# Mutational analysis of a minibinder against Spt5

The target is the transcription elongation factor Spt5 from Candidatus Methanoliparales, and the starting binder is an 84-residue miniprotein.

Target sequence: MSNVDLNIYIVKTVAGEERNVADMIMTKINTMDKTSIASILVPYGLKGYFMIEGGVLEEIEEIVKGIPHAKGIIKGSVPLSEIEPFLMPQPSAAKVKIGDIVEIINGPFKGEKAKVKKVDINKEEITVEFFESMVIIPVTVKGSSIRVIDSDTEDKK

Starting binder: QDDGFRWIDAPAYEDEEEDEDEEELEELGLADRIERLKEKAEEEGLDPDFIIIVPKGENNPNVEKSRLLRYIAELFLRIIRRRR

The site centres on the target strand from Ala38 to Pro43. Binder residues 50–53 pair with its edge, while the following loop and third helix meet the surrounding surface. All structures and binding outcomes here are computational estimates, and none has been measured. Each design is compared with its parent, the best sequence so far, and mutations always refer to the binder.

## Design 1

When F50M, V54Y, N60L and S66R are applied, contact with the target should weaken greatly. In the parent, Phe50 rests on target Leu41 and Leu87, while Asn60 and Ser66 hydrogen-bond to the target's Ala38 backbone and Glu53, respectively. The variant has no reliable modelled placement, so the loss cannot be traced to a particular contact.

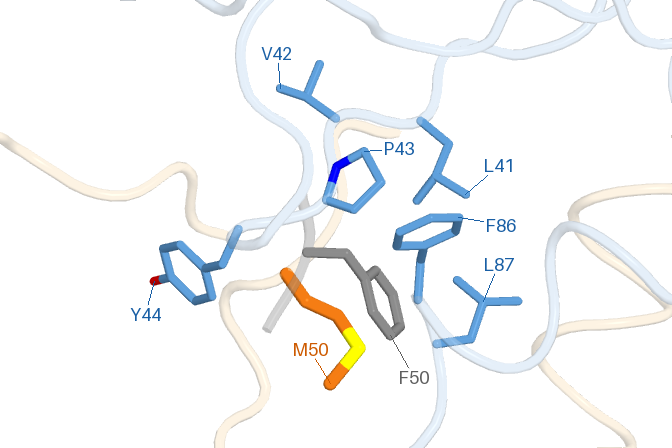
F50M near target Leu41 and Leu87, with the old side chain gray, the new one orange and target residues blue, as in all close-ups. The close-ups each come from a single predicted structure, whose polar contacts are dashed; some don't hold up in repeat predictions, and the text doesn't count them.

## Design 2

The mutations F50L, I53S, V54T and N59L make the predicted hold on the target much looser. Leu50 and Ser53 keep their predecessors' partners, though with smaller side chains. Leu59 loses the hydrogen bonds that Asn59 makes to the backbone of target Met32 and Thr35. A detached loop and thinner hydrophobic packing may both contribute.

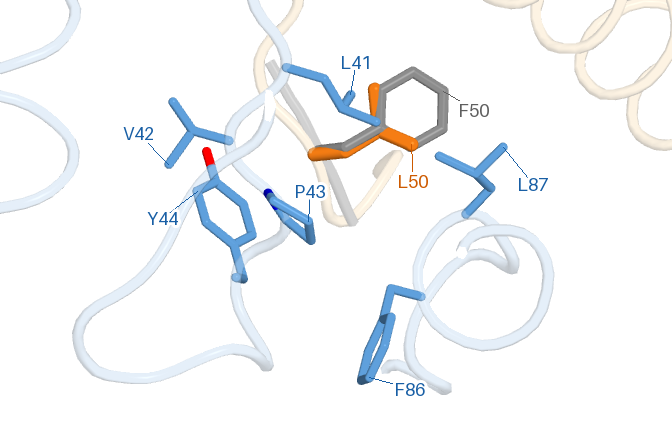
F50L beside target Leu41, Phe86 and Leu87.

## Design 3

Once E44K, D47Q, N60H and R83E are introduced, the modelled interaction persists essentially unaltered. Only position 60 has steady target contact. Histidine there gives up the bond to target Ala38 and leans on Ile29 instead, suggesting that this bond is replaceable. The parent is retained.

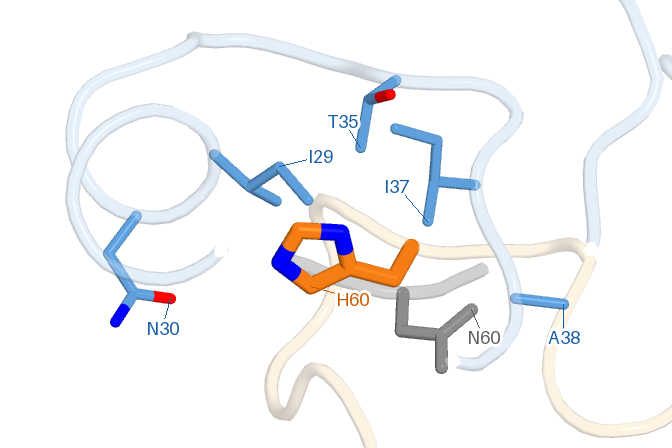
N60H near target Ile29 and Ala38.

## Design 4

The variant with V54Y, P61F, L68K and I79L has far lower predicted affinity than the parent, and its position on the target is uncertain. Leu68 originally lies against target Leu41 and Glu53. Lysine could be costly beside the nonpolar Leu41, but the bulky new loop residues are also possible causes.

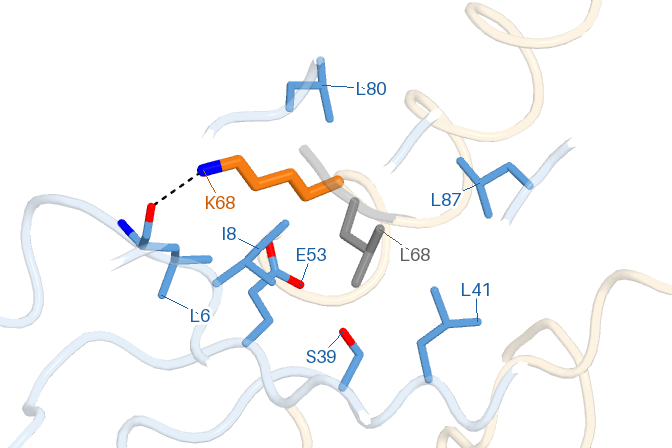
L68K near target Ile8, Leu41 and Glu53.

## Design 5

With I34A, D47E, Y71A and L75I, binding should stay about the same. Ala71 keeps target Leu80 but loses the tyrosine's contacts with Glu84 and Leu87. Meanwhile, Ile75 touches target Met88 as well as Leu87, and Glu47 gains a backbone bond to target Gln90 and a salt bridge to Lys95. These gains may offset the missing ring. The starting sequence remains the parent.

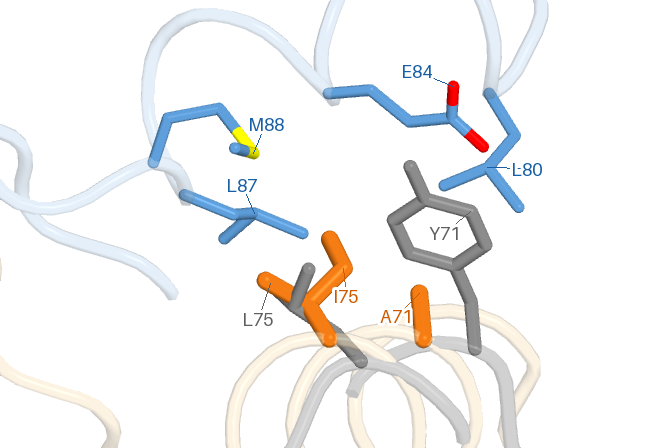
Y71A and L75I facing target Leu80, Glu84, Leu87 and Met88.

## Design 6

The combination I51Y, E58I, N60F and K65R gives a tighter predicted hold. Tyr51 keeps the backbone pairing with target Val42 and adds a hydrogen bond to Asp23. Phe60 trades the bond to target Ala38 for packing against Met26, Ile29, Asn30 and Thr35, a partly nonpolar surface suited to a ring. Arg65 bonds to the backbone of target Ser2 and Val4, while Ile58 makes no lasting contact. The credit cannot be divided, and all four mutations pass into the new parent.

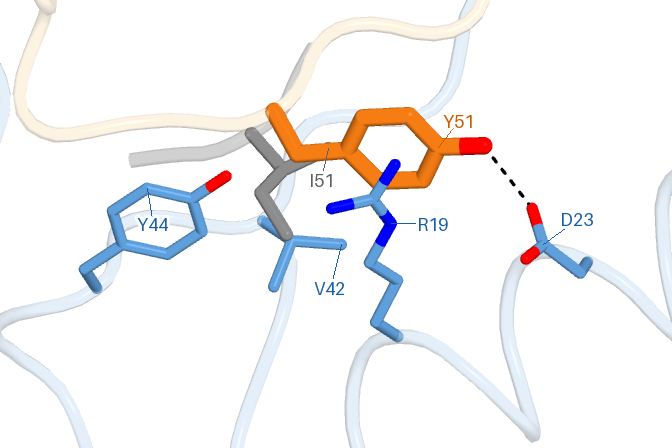
I51Y among target Arg19, Asp23, Val42 and Tyr44.

## Design 7

Once D49P, Y51D, N62D and R67K are introduced, the computed interaction strengthens. Asp51 gives up the bond to target Asp23 but forms a salt bridge with Arg19 and a hydrogen bond with Tyr44, both natural partners for a carboxylate. Pro49 preserves the backbone bond to target Tyr44 and adds nonpolar contact with Leu87. Asp62 lies against target Leu6 and Ser36, and Lys67 keeps the backbone bond to Glu53. The new contacts at 49 and 51 plausibly explain the gain, and this design becomes the parent.

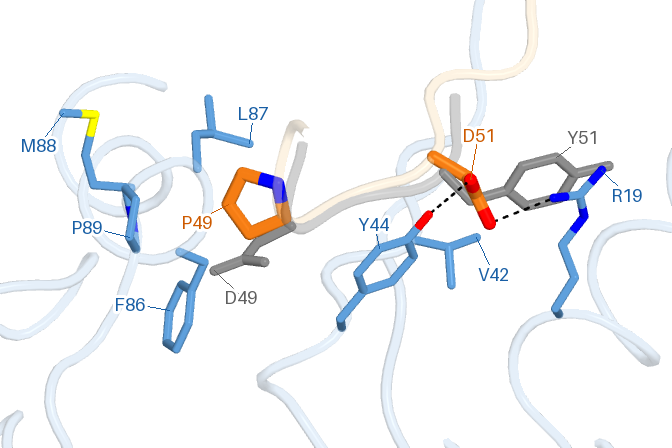
Y51D and D49P near target Arg19, Tyr44, Leu87 and Pro89.

## Design 8

For A12V, P49D, F50Y and I53Y, predicted affinity falls below the parent's. Asp49 exchanges packing on target Leu87 and Pro89 for a salt bridge to Lys95. Tyr50 and Tyr53 add hydrogen bonds to the target's Leu87 backbone and Asp23, respectively, but the binder shifts and its Leu68 leaves target Ile8. The larger side chains may gain their contacts at the expense of the overall fit.

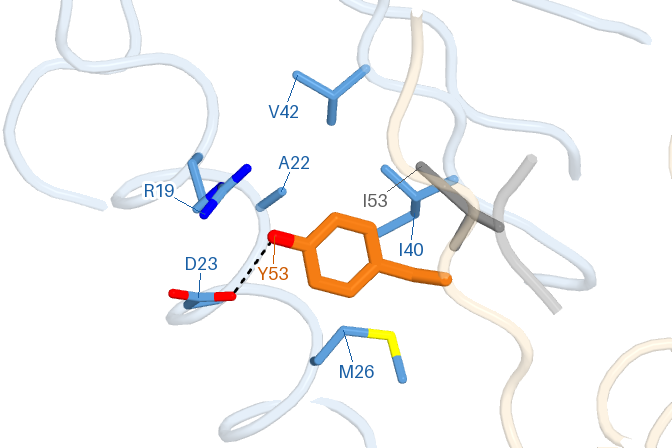
I53Y near target Ala22, Asp23 and Met26, with the parent overlaid on the new pose.

## Design 9

When I52L, K56R, D62L and L68G are applied, contact should weaken sharply. Leu52 only grazes target Leu41, and Gly68 has no side chain to cover Ile8 and Leu41. Leu62 leaves target Leu6 and Ser36, the binder moves, and its Asn59 loses the bonds to target Met32 and Thr35. Uncovering Leu41 at two positions is a likely contributor.

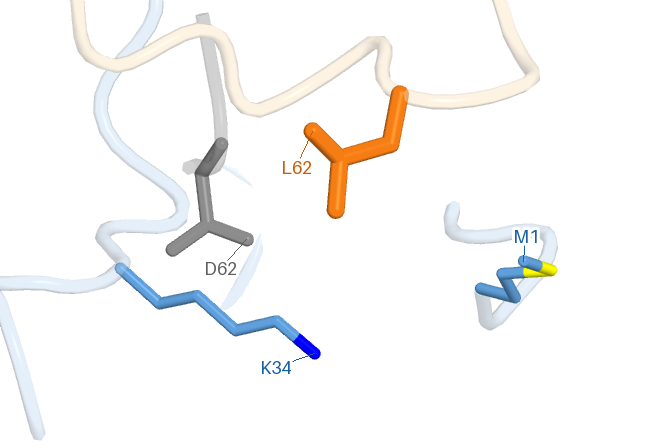
D62L with target Met1 and Lys34, the parent superimposed on the new pose.

## Design 10

The changes I53V, K56Y, L68M and Y71F loosen the predicted hold considerably. Val53 keeps its backbone pairing and touches target Met26, but loses packing on Arg19 and Ile40. Met68 adds target Ser39 and Glu53 to its neighbours, and Phe71 keeps the tyrosine's partners. Shortening residue 53 may matter, although the contacts hardly explain so large a drop.

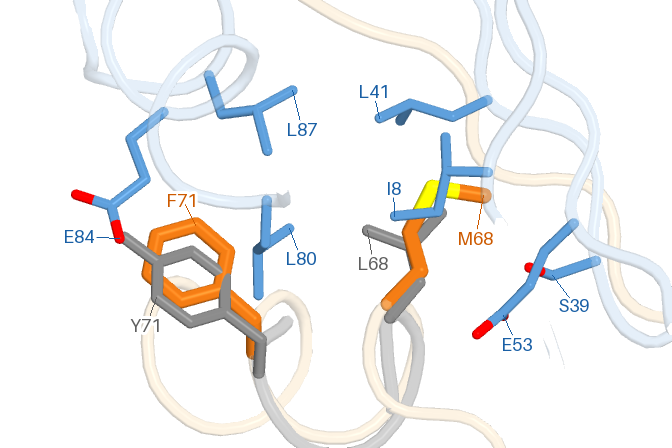
L68M and Y71F near target Ile8, Leu41, Leu80 and Leu87.

## Design 11

Once I52V, F60Y, V63I and Y71V are introduced, the modelled interaction weakens. Val52 no longer covers target Leu41, and Val71 merely brushes Leu80, Glu84 and Leu87. Tyr60 moves from target Ile29 and Asn30 to Thr35, while binder Asn59 loses its bonds to target Met32 and Thr35. Since a small residue at 71 is tolerated in design 5, the strand and loop losses seem the likelier causes.

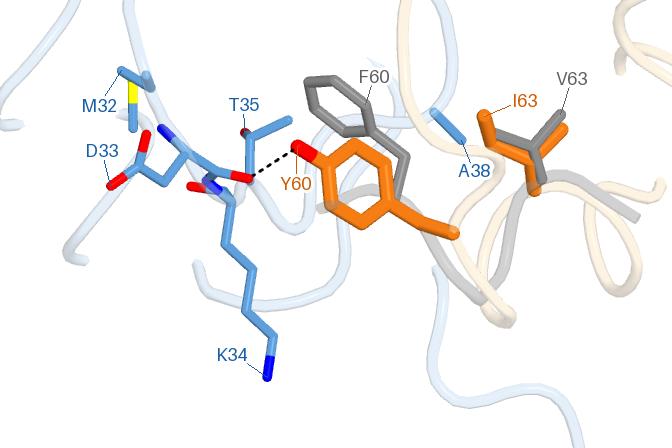
F60Y and V63I near target Thr35 and Ala38, with the parent overlaid on the new pose.

## Design 12

The variant carrying P49R, F50E, D51H and S66K has much lower predicted affinity, and no dependable bound arrangement emerges. Judging from the parent, Glu50 would bring a charge to target Leu41 and Leu87, while His51 would forfeit the salt bridge to Arg19. Either could be damaging, but neither is tested alone.

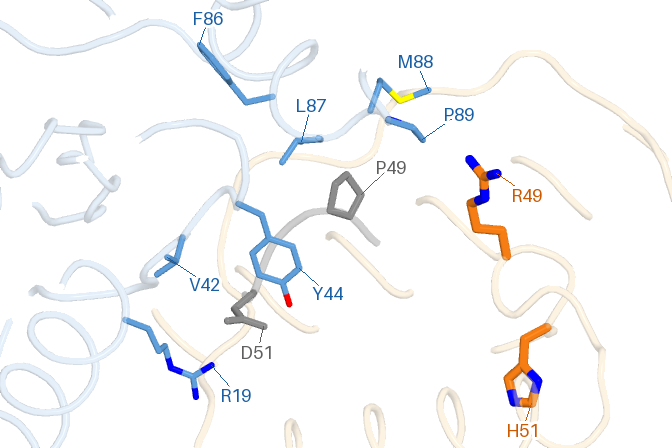
D51H and P49R near target Arg19, Tyr44 and Pro89, with the variant placed on the parent's pose.

## Design 13

With I52N, D62I, S66K and Y71H, contact should weaken greatly. The model cannot settle on a binding position. Asn52 would replace a hydrophobic partner of target Leu41 with a polar one. Lysine at 66 might seem suited to target Glu53, yet here, as in designs 1 and 12, a long basic replacement for serine accompanies loss of a defined complex.

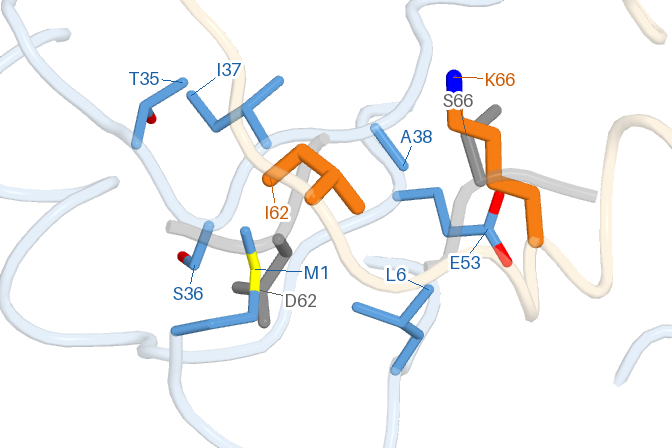
D62I and S66K near target Leu6, Ser36 and Glu53.

## Design 14

The mutations P49E, D51Y, D62E and L69M leave the predicted hold far looser. Glu49 reaches target Lys95 but loses Leu87 and Pro89, and Tyr51 swaps the salt bridge with target Arg19 for a hydrogen bond to Asp23. Glu62 and Met69 keep the same neighbours. This undoes the main contact gains of design 7, though Tyr51 also belongs to the improved design 6, and the size of the loss remains unexplained.

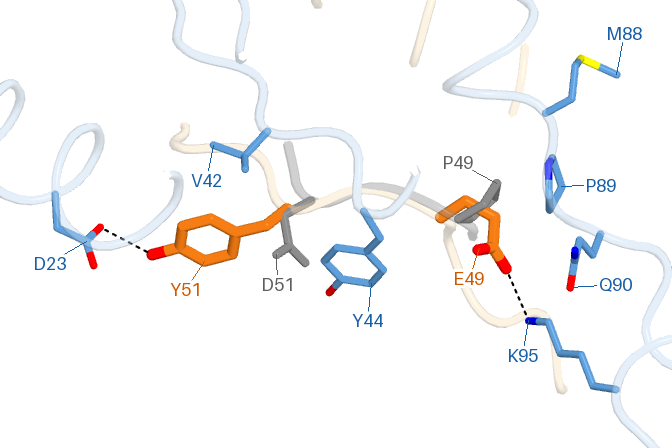
D51Y and P49E near target Asp23, Tyr44 and Lys95, with the parent superimposed on the new pose.

## Design 15

Once N59E, L68M, L69K and R78E are introduced, the computed interaction weakens markedly. Glu59 loses the asparagine's bonds to the backbone of target Ile29, Met32 and Thr35; its carboxylate cannot donate hydrogen bonds as an amide does. Met68 spreads its contacts and Lys69 bonds to the backbone of target Ala38, but the binder shifts. Its Ile52, Ile53 and Phe60 lose packing on target Leu41, Ile40 and Ile29, respectively, suggesting a disturbance across the interface.

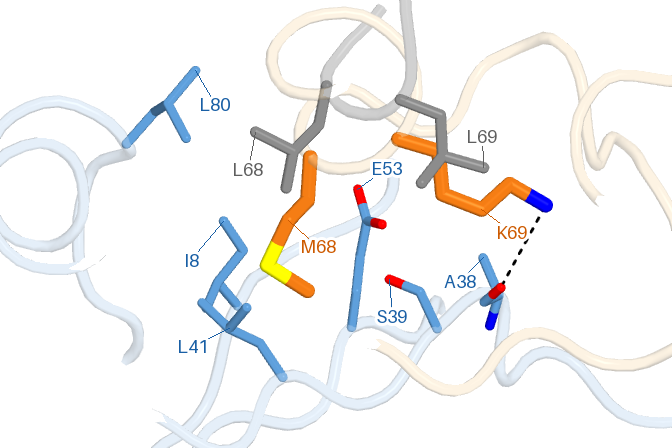
L68M and L69K near target Ala38, Ser39 and Leu41, with the parent overlaid on the new pose.

## What the target wants from a binder

Design 7 is the best overall, with a confidently modelled interface and stronger predicted binding than the start. It carries D49P, I51D, E58I, N60F, N62D, K65R and R67K.

Final binder: QDDGFRWIDAPAYEDEEEDEDEEELEELGLADRIERLKEKAEEEGLDPPFDIIVPKGINFPDVERSKLLRYIAELFLRIIRRRR

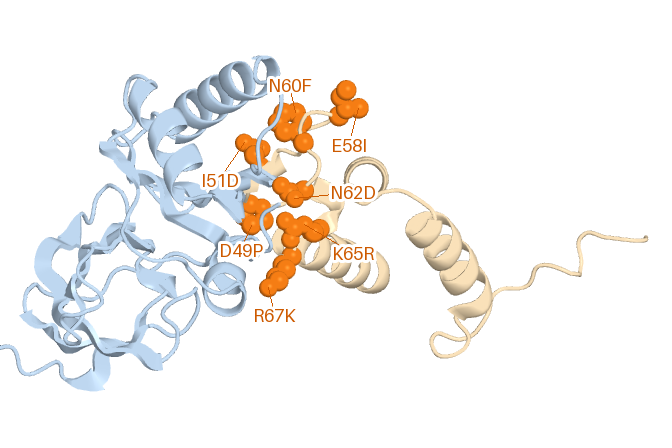
The final complex, with the target pale blue, the binder pale orange and side chains that differ from the start as orange spheres.

The predictions favor a binder whose backbone at 49, 51 and 53 pairs with target Tyr44, Val42 and Ile40. Hydrophobic Phe50, Ile52 and Leu68 surround target Leu41, and Ile53 covers Met26 and Ile40. Every design altering one of these four ranks lower, even with conservative replacements, although other mutations always accompany them.

Around this core, the models favor proline at 49 against target Leu87 and Pro89, and aspartate at 51 beside Arg19 and Tyr44. In the loop, they favor an amide at 59 to bond with the target backbone, phenylalanine at 60 against Ile29, and a small hydroxyl at 66 facing Glu53. Tyr71 and Leu75 cover the target helix around Leu87, with some apparent tolerance for change.

The predictions argue against charged or polar residues over target Leu41, long basic side chains at 66, and trading the existing packing for extra hydrogen bonds or a salt bridge from position 49 to target Lys95.